Student: The target is a peptidase from Pseudomonas, possibly just one domain of it: MPLTKPNQQLRRDLKAIASNVERSCVDLVKFAEKLSDADAIALMGLVGTLYEEADRLVGYADEIKVGRITRSKPE

The starting nanobody, numbered sequentially rather than by an antibody scheme, is: QVQLQESGGGLVQAGGSLRLSCKASGIQNNLYGLTWYRQAPGKERELVALIFNSGRKLTVDSVKGRFTISRDNVQNTVYLEMNNLKPEDTAVYYCNAVDWDEEEEYWGQGTQVTVSS

Predicted complex (target, then binder):
Amino acid sequence: MPLTKPNQQLRRDLKAIASNVERSCVDLVKFAEKLSDADAIALMGLVGTLYEEADRLVGYADEIKVGRITRSKPE
Amino acid sequence: QVQLQESGGGLVQAGGSLRLSCKASGIQNNLYGLTWYRQAPGKERELVALIFNSGRKLTVDSVKGRFTISRDNVQNTVYLEMNNLKPEDTAVYYCNAVDWDEEEEYWGQGTQVTVSS
């Protein structure tokens, strides 16, 4: 069944947000080399958490694509 | 279009050793921040170790002295030598790298490490 326009838009938005998070992580990895050992370890740990959040957003977008999550109209 | 592929996981008894490999293939620009993460069921993904292009190596305290990261630039492979393995090391281990010029990140599919008591 094809997606309704609100669900198509939500899927695109979730993927775009995930992509933006991943791109920000690339920048953070570049900065980590300039940090002390403790700060670099802390930053790279946070980067790992952010990658996990981006994966969750992509997973939600996939669930919309297959119909397991749907946006109901209130607007 | 870099591809990362992990290998070397498996089942091992506590106190045992494994060596994980992460081979980078495809067009390689300026890969940066070669990193091992791990994720156990029901837990968040956590940093294990990383090696920068300068050769600087970092490991988290929970594995310091037991795990060693290294890189073979000729074979484009990153290794994680894991010694004195403990049941709490059980997880899927993921290799990650960042392409400096293309602003892209790459992940392997993961390799399972299971440490039985």

Tutor: All structures and effects here are computed predictions, and none has been confirmed by experiment.

Student: The first trial is R56E. What does that substitution do?

Tutor: Arg56, in the binder's CDR2, forms a salt bridge with target Asp37 and hydrogen bonds to the target backbone at Glu33 and Leu35. The variant is a far poorer predicted binder and cannot be placed reliably on the target. Glutamate cannot donate those hydrogen bonds and is probably repelled by Asp37. The starting design remains the parent sequence.

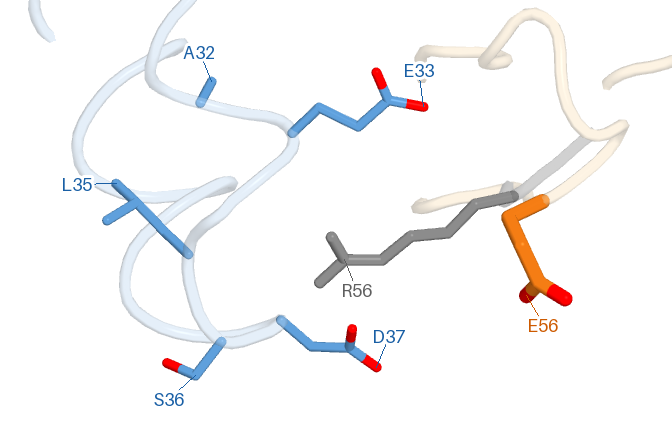
R56E laid onto the earlier pose, with the old side chain gray, the new one orange, and target Ala32, Glu33, Leu35, Ser36 and Asp37 blue. Throughout, dashed lines are the polar contacts of just the one model drawn; some don't hold up in repeat predictions, and the text doesn't count them.

Student: What about E103K, in CDR3?

Tutor: Binder Glu103 makes a salt bridge with target Arg23 but also lies near the negative charge of target Asp27. The predicted effect is positive, and E103K enters the parent sequence. Lysine pairs with Asp27 while still resting against Arg23, and binder Trp100 gains contact with target Val26 and Asp27. Turning repulsion from Asp27 into attraction seems to outweigh the lost bridge.

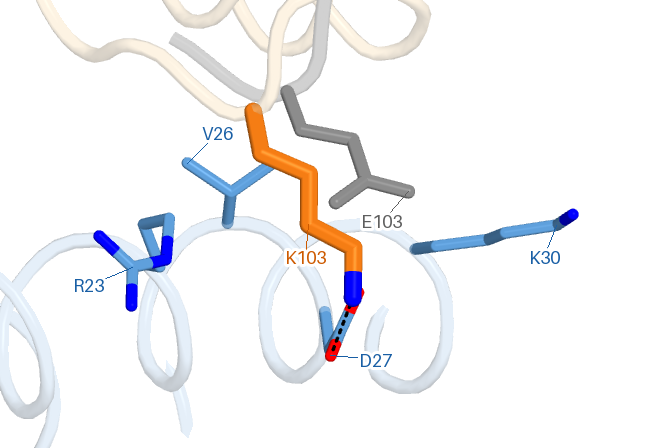
E103K with target Arg23, Val26, Asp27 and Lys30.

Student: How does L58Y fare?

Tutor: Leu58, in CDR2, lies against target Asp37 and Ile41. With tyrosine there, the predicted effect is strongly negative, so leucine stays. No dependable pose emerges to show new contacts, but the larger, rigid ring may not fit the space that leucine fills.

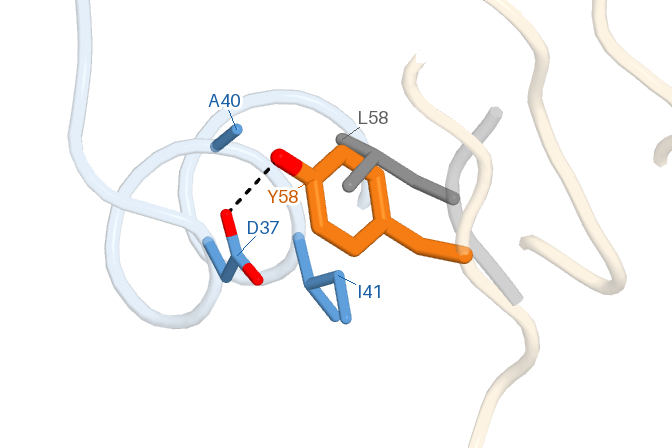
L58Y with target Asp37, Ala40 and Ile41.

Student: What happens with T59S/V98D?

Tutor: Thr59 in CDR2 only grazes target Ile41, while Val98 in CDR3 sits against target Val26 and Val29. This is a much poorer predicted binder, and neither substitution is kept. Asp98 still meets both valines and adds a hydrogen bond to target Tyr51. Pressing a charge against nonpolar side chains costs it favorable contact with water, which makes V98D the likelier cause, though the two changes are not separated.

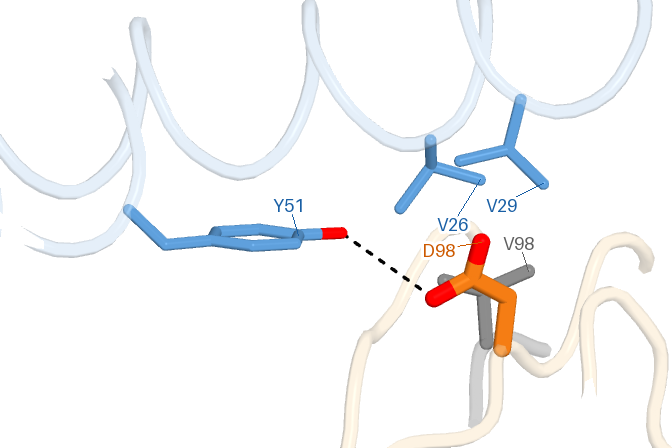
V98D with target Val26, Val29 and Tyr51.

Student: And E105F?

Tutor: Glu105, in CDR3, touches target Glu22 and Tyr51, which brings two negative charges close together. Predicted binding is about the same, so the parent sequence stands. Phenylalanine touches the same two residues without the repulsion. Elsewhere, binder Arg45 gains contact with target Glu52 but loses its salt bridge to target Asp55, binder Tyr37 loses a hydrogen bond to the backbone of target Gly48, and binder Glu44 nears the like charge of Glu52. Local relief may be offset by these framework changes.

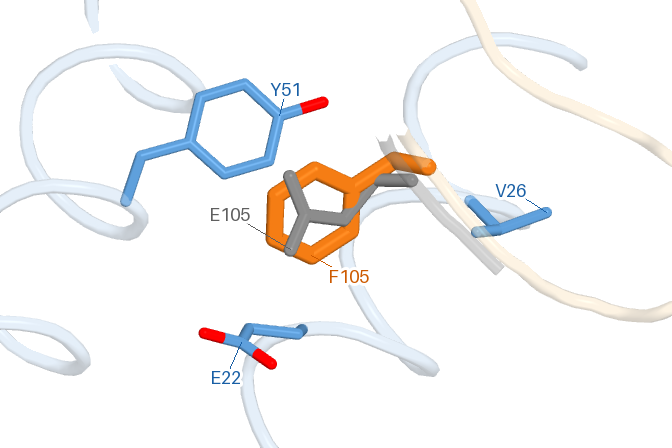
E105F with target Glu22, Val26 and Tyr51.

Student: What comes of L58P/K103F?

Tutor: Binder Leu58 contacts target Asp37 and Ile41, and binder Lys103 touches target Arg23 and pairs with Asp27. The predicted effect is large and negative, and both substitutions are dropped. Pro58 keeps leucine's partners, while Phe103 meets target Glu22 and Arg23 with no salt bridge. The pose shifts: binder Phe52 reaches target Ala40 and Met44, and binder Tyr37 loses its hydrogen bonds to the target backbone at Met44 and Gly48. Proline's constraint on the backbone, the missing charge pair, or both could be responsible.

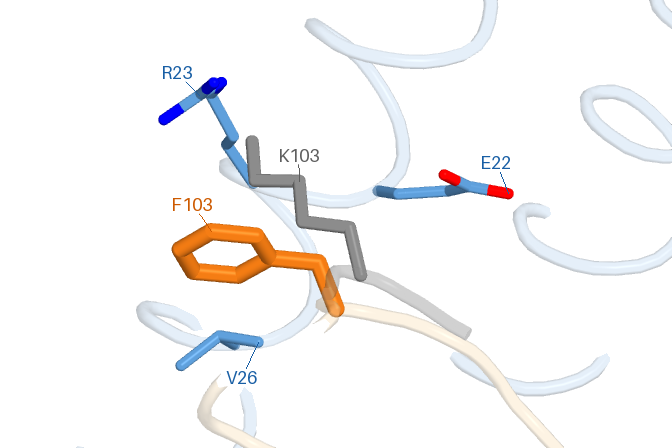
K103F with target Glu22, Arg23 and Val26, the old binder laid onto the new pose.

Student: How about W100Y/E105S, both in CDR3?

Tutor: Binder Trp100 spans target Val26, Asp27 and Lys30, and binder Glu105 still sits by target Glu22 and Tyr51. The variant is a better predicted binder and becomes the parent sequence, retaining Lys103. Tyr100 keeps only the Lys30 contact, and Ser105 only the Tyr51 contact. Removing the acid beside Glu22 may help, but phenylalanine also removes it without a gain. Serine's small size or the tyrosine could therefore matter, and neither substitution can take the credit alone.

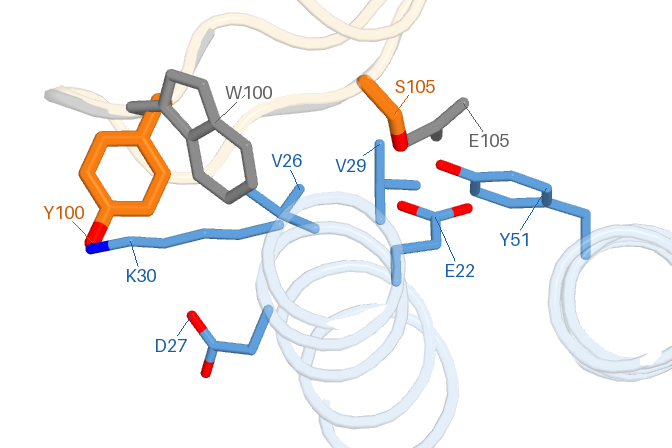
W100Y/E105S with target Glu22, Val26, Asp27, Val29, Lys30 and Tyr51.

Student: What does D101V do?

Tutor: Asp101 is in CDR3 but has no lasting contact with the target. The predicted effect is neutral, and aspartate stays. Valine finds no steady partner either, which probably explains why exchanging a charged side chain for a nonpolar one matters so little here.

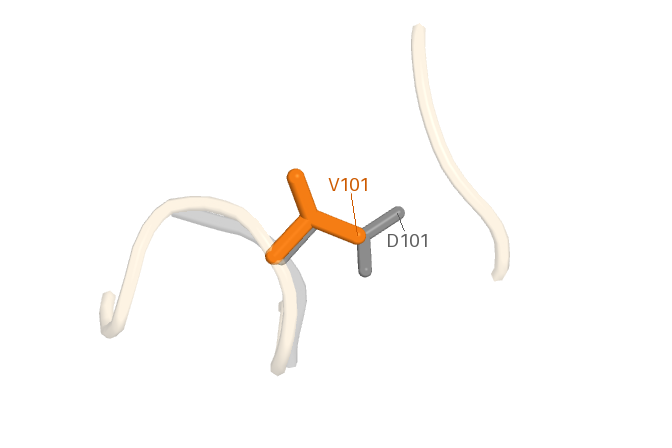
D101V, with no target residue near enough to draw.

Student: And K103E, in the current parent sequence?

Tutor: Binder Lys103 leans on target Arg23 and bridges to Asp27. Restoring glutamate gives a poorer predicted binder, so lysine is retained. Glu103 now only brushes target Arg23 and Val26, without recovering its original salt bridge. This supports the inference that the position benefits from a positive charge facing Asp27.

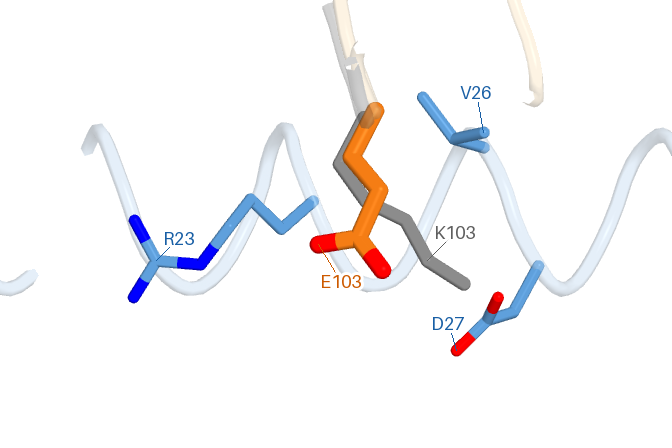
K103E with target Arg23, Val26 and Asp27.

Student: How does Y100L compare?

Tutor: Binder Tyr100 rests against target Lys30. The variant is about as good a predicted binder as the parent sequence, which keeps its tyrosine. Leucine makes the same contact, perhaps along the hydrocarbon part of the lysine, so neither the aromatic ring nor its hydroxyl appears essential.

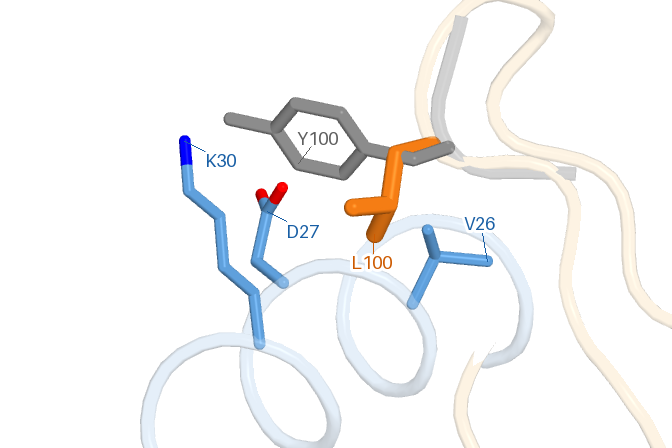
Y100L with target Val26, Asp27 and Lys30.

Student: What is the result of L58A/K103E?

Tutor: The binder's Leu58 covers target Asp37 and Ile41, and its Lys103 engages target Arg23 and Asp27. Together the substitutions have a negative predicted effect and are not carried forward. Ala58 still reaches both partners, Glu103 touches Arg23 with no bridge to Asp27, and binder Tyr100 adds contact with target Val29. Since K103E is unfavorable by itself, this trial says little about alanine.

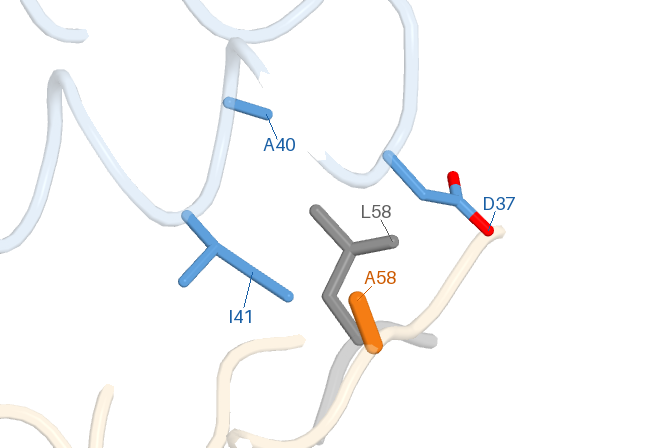
L58A with target Asp37, Ala40 and Ile41.

Student: What about swapping neighboring charges with K103E/E104K?

Tutor: Binder Lys103 has its contacts with target Arg23 and Asp27, whereas Glu104, next along CDR3, hardly reaches target Val26. The swap makes a poorer predicted binder and is set aside. Glu103 lies against Arg23, Lys104 only skims Val26, and binder Thr35 loses contact with target Met44. The loop's net charge is unchanged, so the lysine's placement seems to be what counts: from position 104 it does not pair with Asp27.

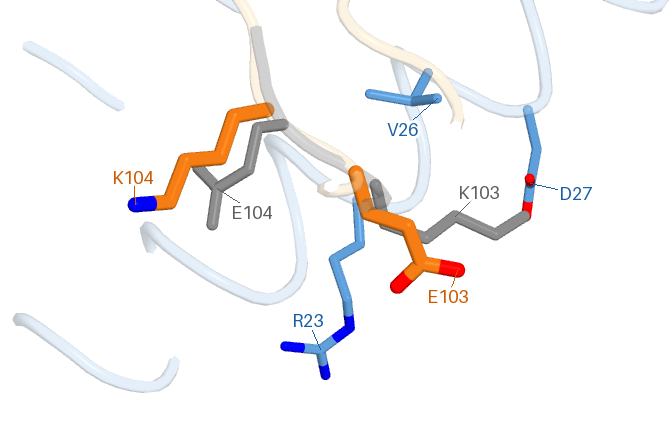
K103E/E104K with target Arg23, Val26 and Asp27.

Student: And L58A by itself?

Tutor: Here only the binder leucine against target Asp37 and Ile41 is replaced. The predicted effect is negative, leaving the parent sequence as it is. Alanine touches both residues, but the surrounding contacts rearrange. Binder Leu50 gains target Ile41, and binder Phe52 gains target Ala40 and Met44. Meanwhile binder Thr35 loses Met44, and binder Tyr37 loses both its hydrogen bond to the Met44 backbone and its packing against target Gly48. Leucine may act as a spacer that seats this face, with alanine too small and tyrosine too bulky.

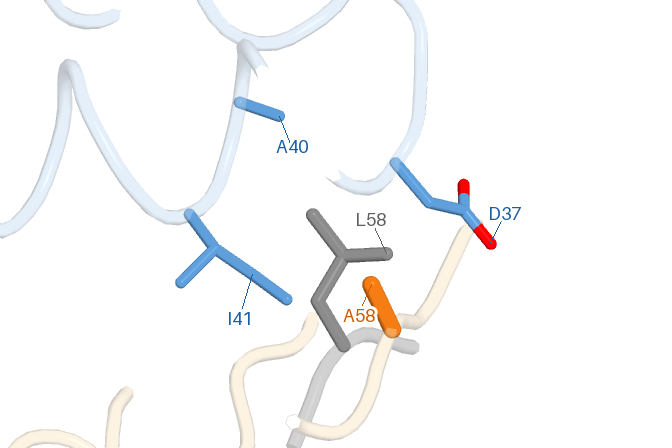
L58A alone, with target Asp37, Ala40 and Ile41.

Student: What does L58A/Y100L give?

Tutor: In the parent sequence, Leu58 meets target Asp37 and Ile41, and Tyr100 meets target Lys30. The result is a poorer predicted binder, which is not kept. Ala58 holds the same partners, while Leu100 moves to target Val26. Binder Leu50, Phe52 and Ser54 gain contacts, but binder Thr35 and Tyr37 lose packing, and binder Gln39 loses its hydrogen bond to target Glu52. Judging by the single substitutions, L58A is the likely cause.

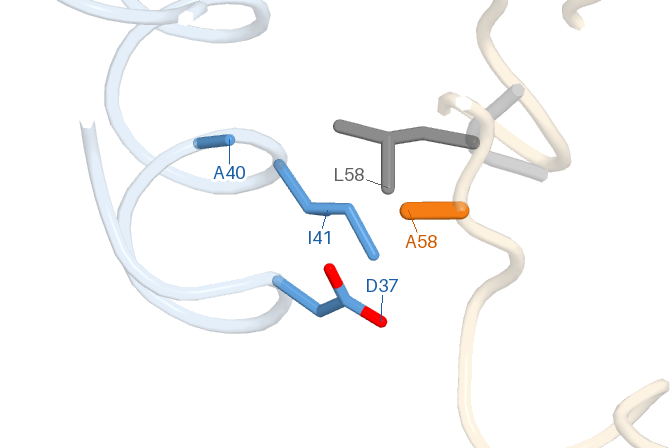
L58A from the L58A/Y100L variant, with target Asp37, Ala40 and Ile41.

Student: How does L34M, in CDR1, turn out?

Tutor: Binder Leu34 makes no consistent target contact. Predicted binding is essentially unchanged, and leucine remains. Methionine does not engage the target either. Backbone hydrogen bonds appear between binder Ser54 and target Glu33 and between binder Lys103 and target Arg23, but the contacts do not explain why these bring no gain.

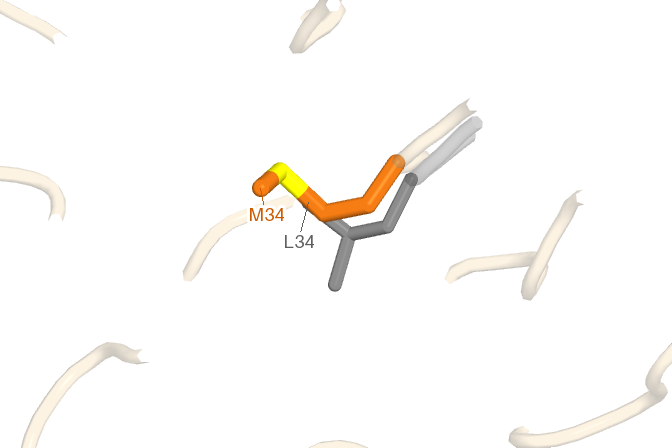
L34M, with no target residue close enough to show.

Student: What about K57T?

Tutor: Lys57 lies between Arg56 and Leu58 in CDR2, with no stable target contact of its own. The predicted effect is neutral, so the substitution is not adopted. Threonine also lacks a partner, although binder Tyr32 picks up target Lys30 and binder Tyr100 picks up target Asp27. This side chain probably points away from the surface its neighbors touch.

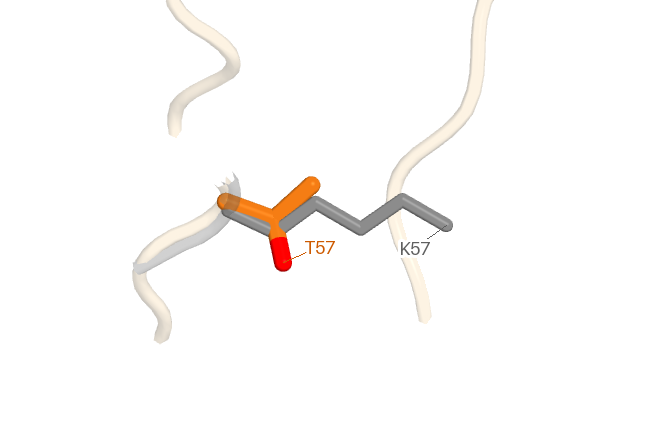
K57T, with no target residue within drawing range.

Student: And T59F?

Tutor: Binder Thr59 makes only glancing contact with target Ile41. The variant is neither a better nor a poorer predicted binder, and threonine stays. Phenylalanine likewise just grazes Ile41, suggesting a tolerant position at the rim. That fits the earlier suspicion of V98D, without proving T59S harmless.

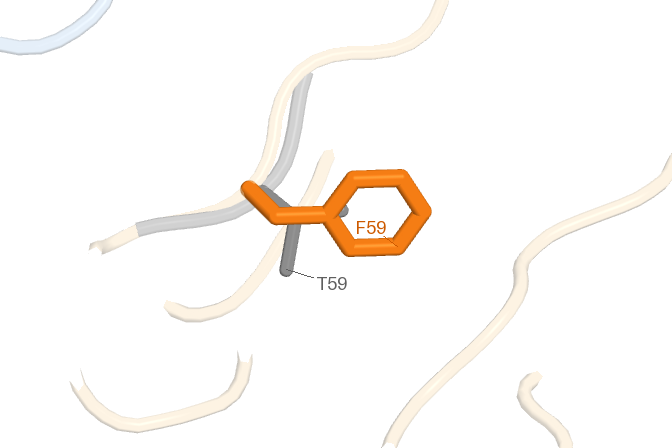
T59F, with no target residue near enough to appear.

Student: What happens with Y32F?

Tutor: Tyr32, in CDR1, touches target Val29 and hydrogen bonds to target Glu33 in the starting design, but has no steady contact in the parent sequence. There is no appreciable predicted effect, and tyrosine is kept. Phenylalanine settles against Val29 and Glu33, so the hydroxyl seems dispensable and the added packing of little value.

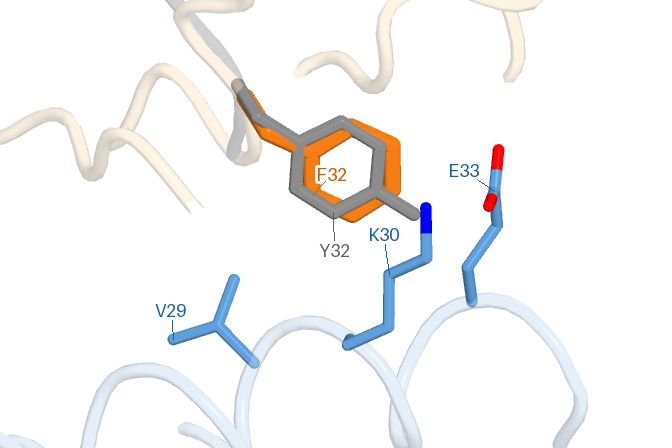
Y32F with target Val29, Lys30 and Glu33.

Student: Which design is best overall?

Tutor: The one carrying W100Y/E103K/S105 in CDR3, reached through E103K and then W100Y/E105S. It is a far better predicted binder than the start, and its interface is modelled with moderate confidence: QVQLQESGGGLVQAGGSLRLSCKASGIQNNLYGLTWYRQAPGKERELVALIFNSGRKLTVDSVKGRFTISRDNVQNTVYLEMNNLKPEDTAVYYCNAVDYDEKESYWGQGTQVTVSS

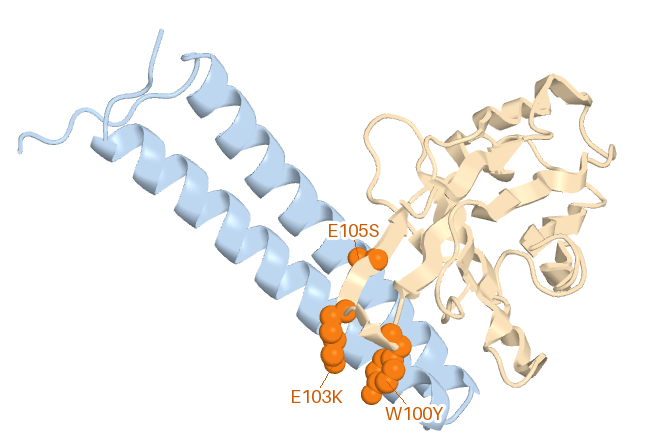
The whole final complex, with the target pale blue, the binder pale orange, and the side chains that differ from the start as orange spheres.

Student: So what does this target want from a binder?

Tutor: The predictions favor precisely placed positive charges: binder Arg56 facing target Asp37 and the nearby backbone, and binder Lys103 facing target Asp27. They favor a medium-sized nonpolar side chain at binder position 58, leucine against target Ile41, and probably a nonpolar one at 98 against target Val26 and Val29. Binder Tyr100 and Ser105 are favored as a pair, with leucine serving about equally at 100.

The binder's framework residues Tyr37, Gln39 and Arg45 supply polar contacts along the target helix from Met44 to Asp55. No trial substitutes them, but several poorer predicted binders lose Tyr37 contacts. Binder positions 32, 34, 57, 59 and 101 each tolerate a substitution without benefit. The predictions argue against an acid at 56 or 103, and probably at 98, against moving the lysine to 104, and against making residue 58 much smaller or bulkier.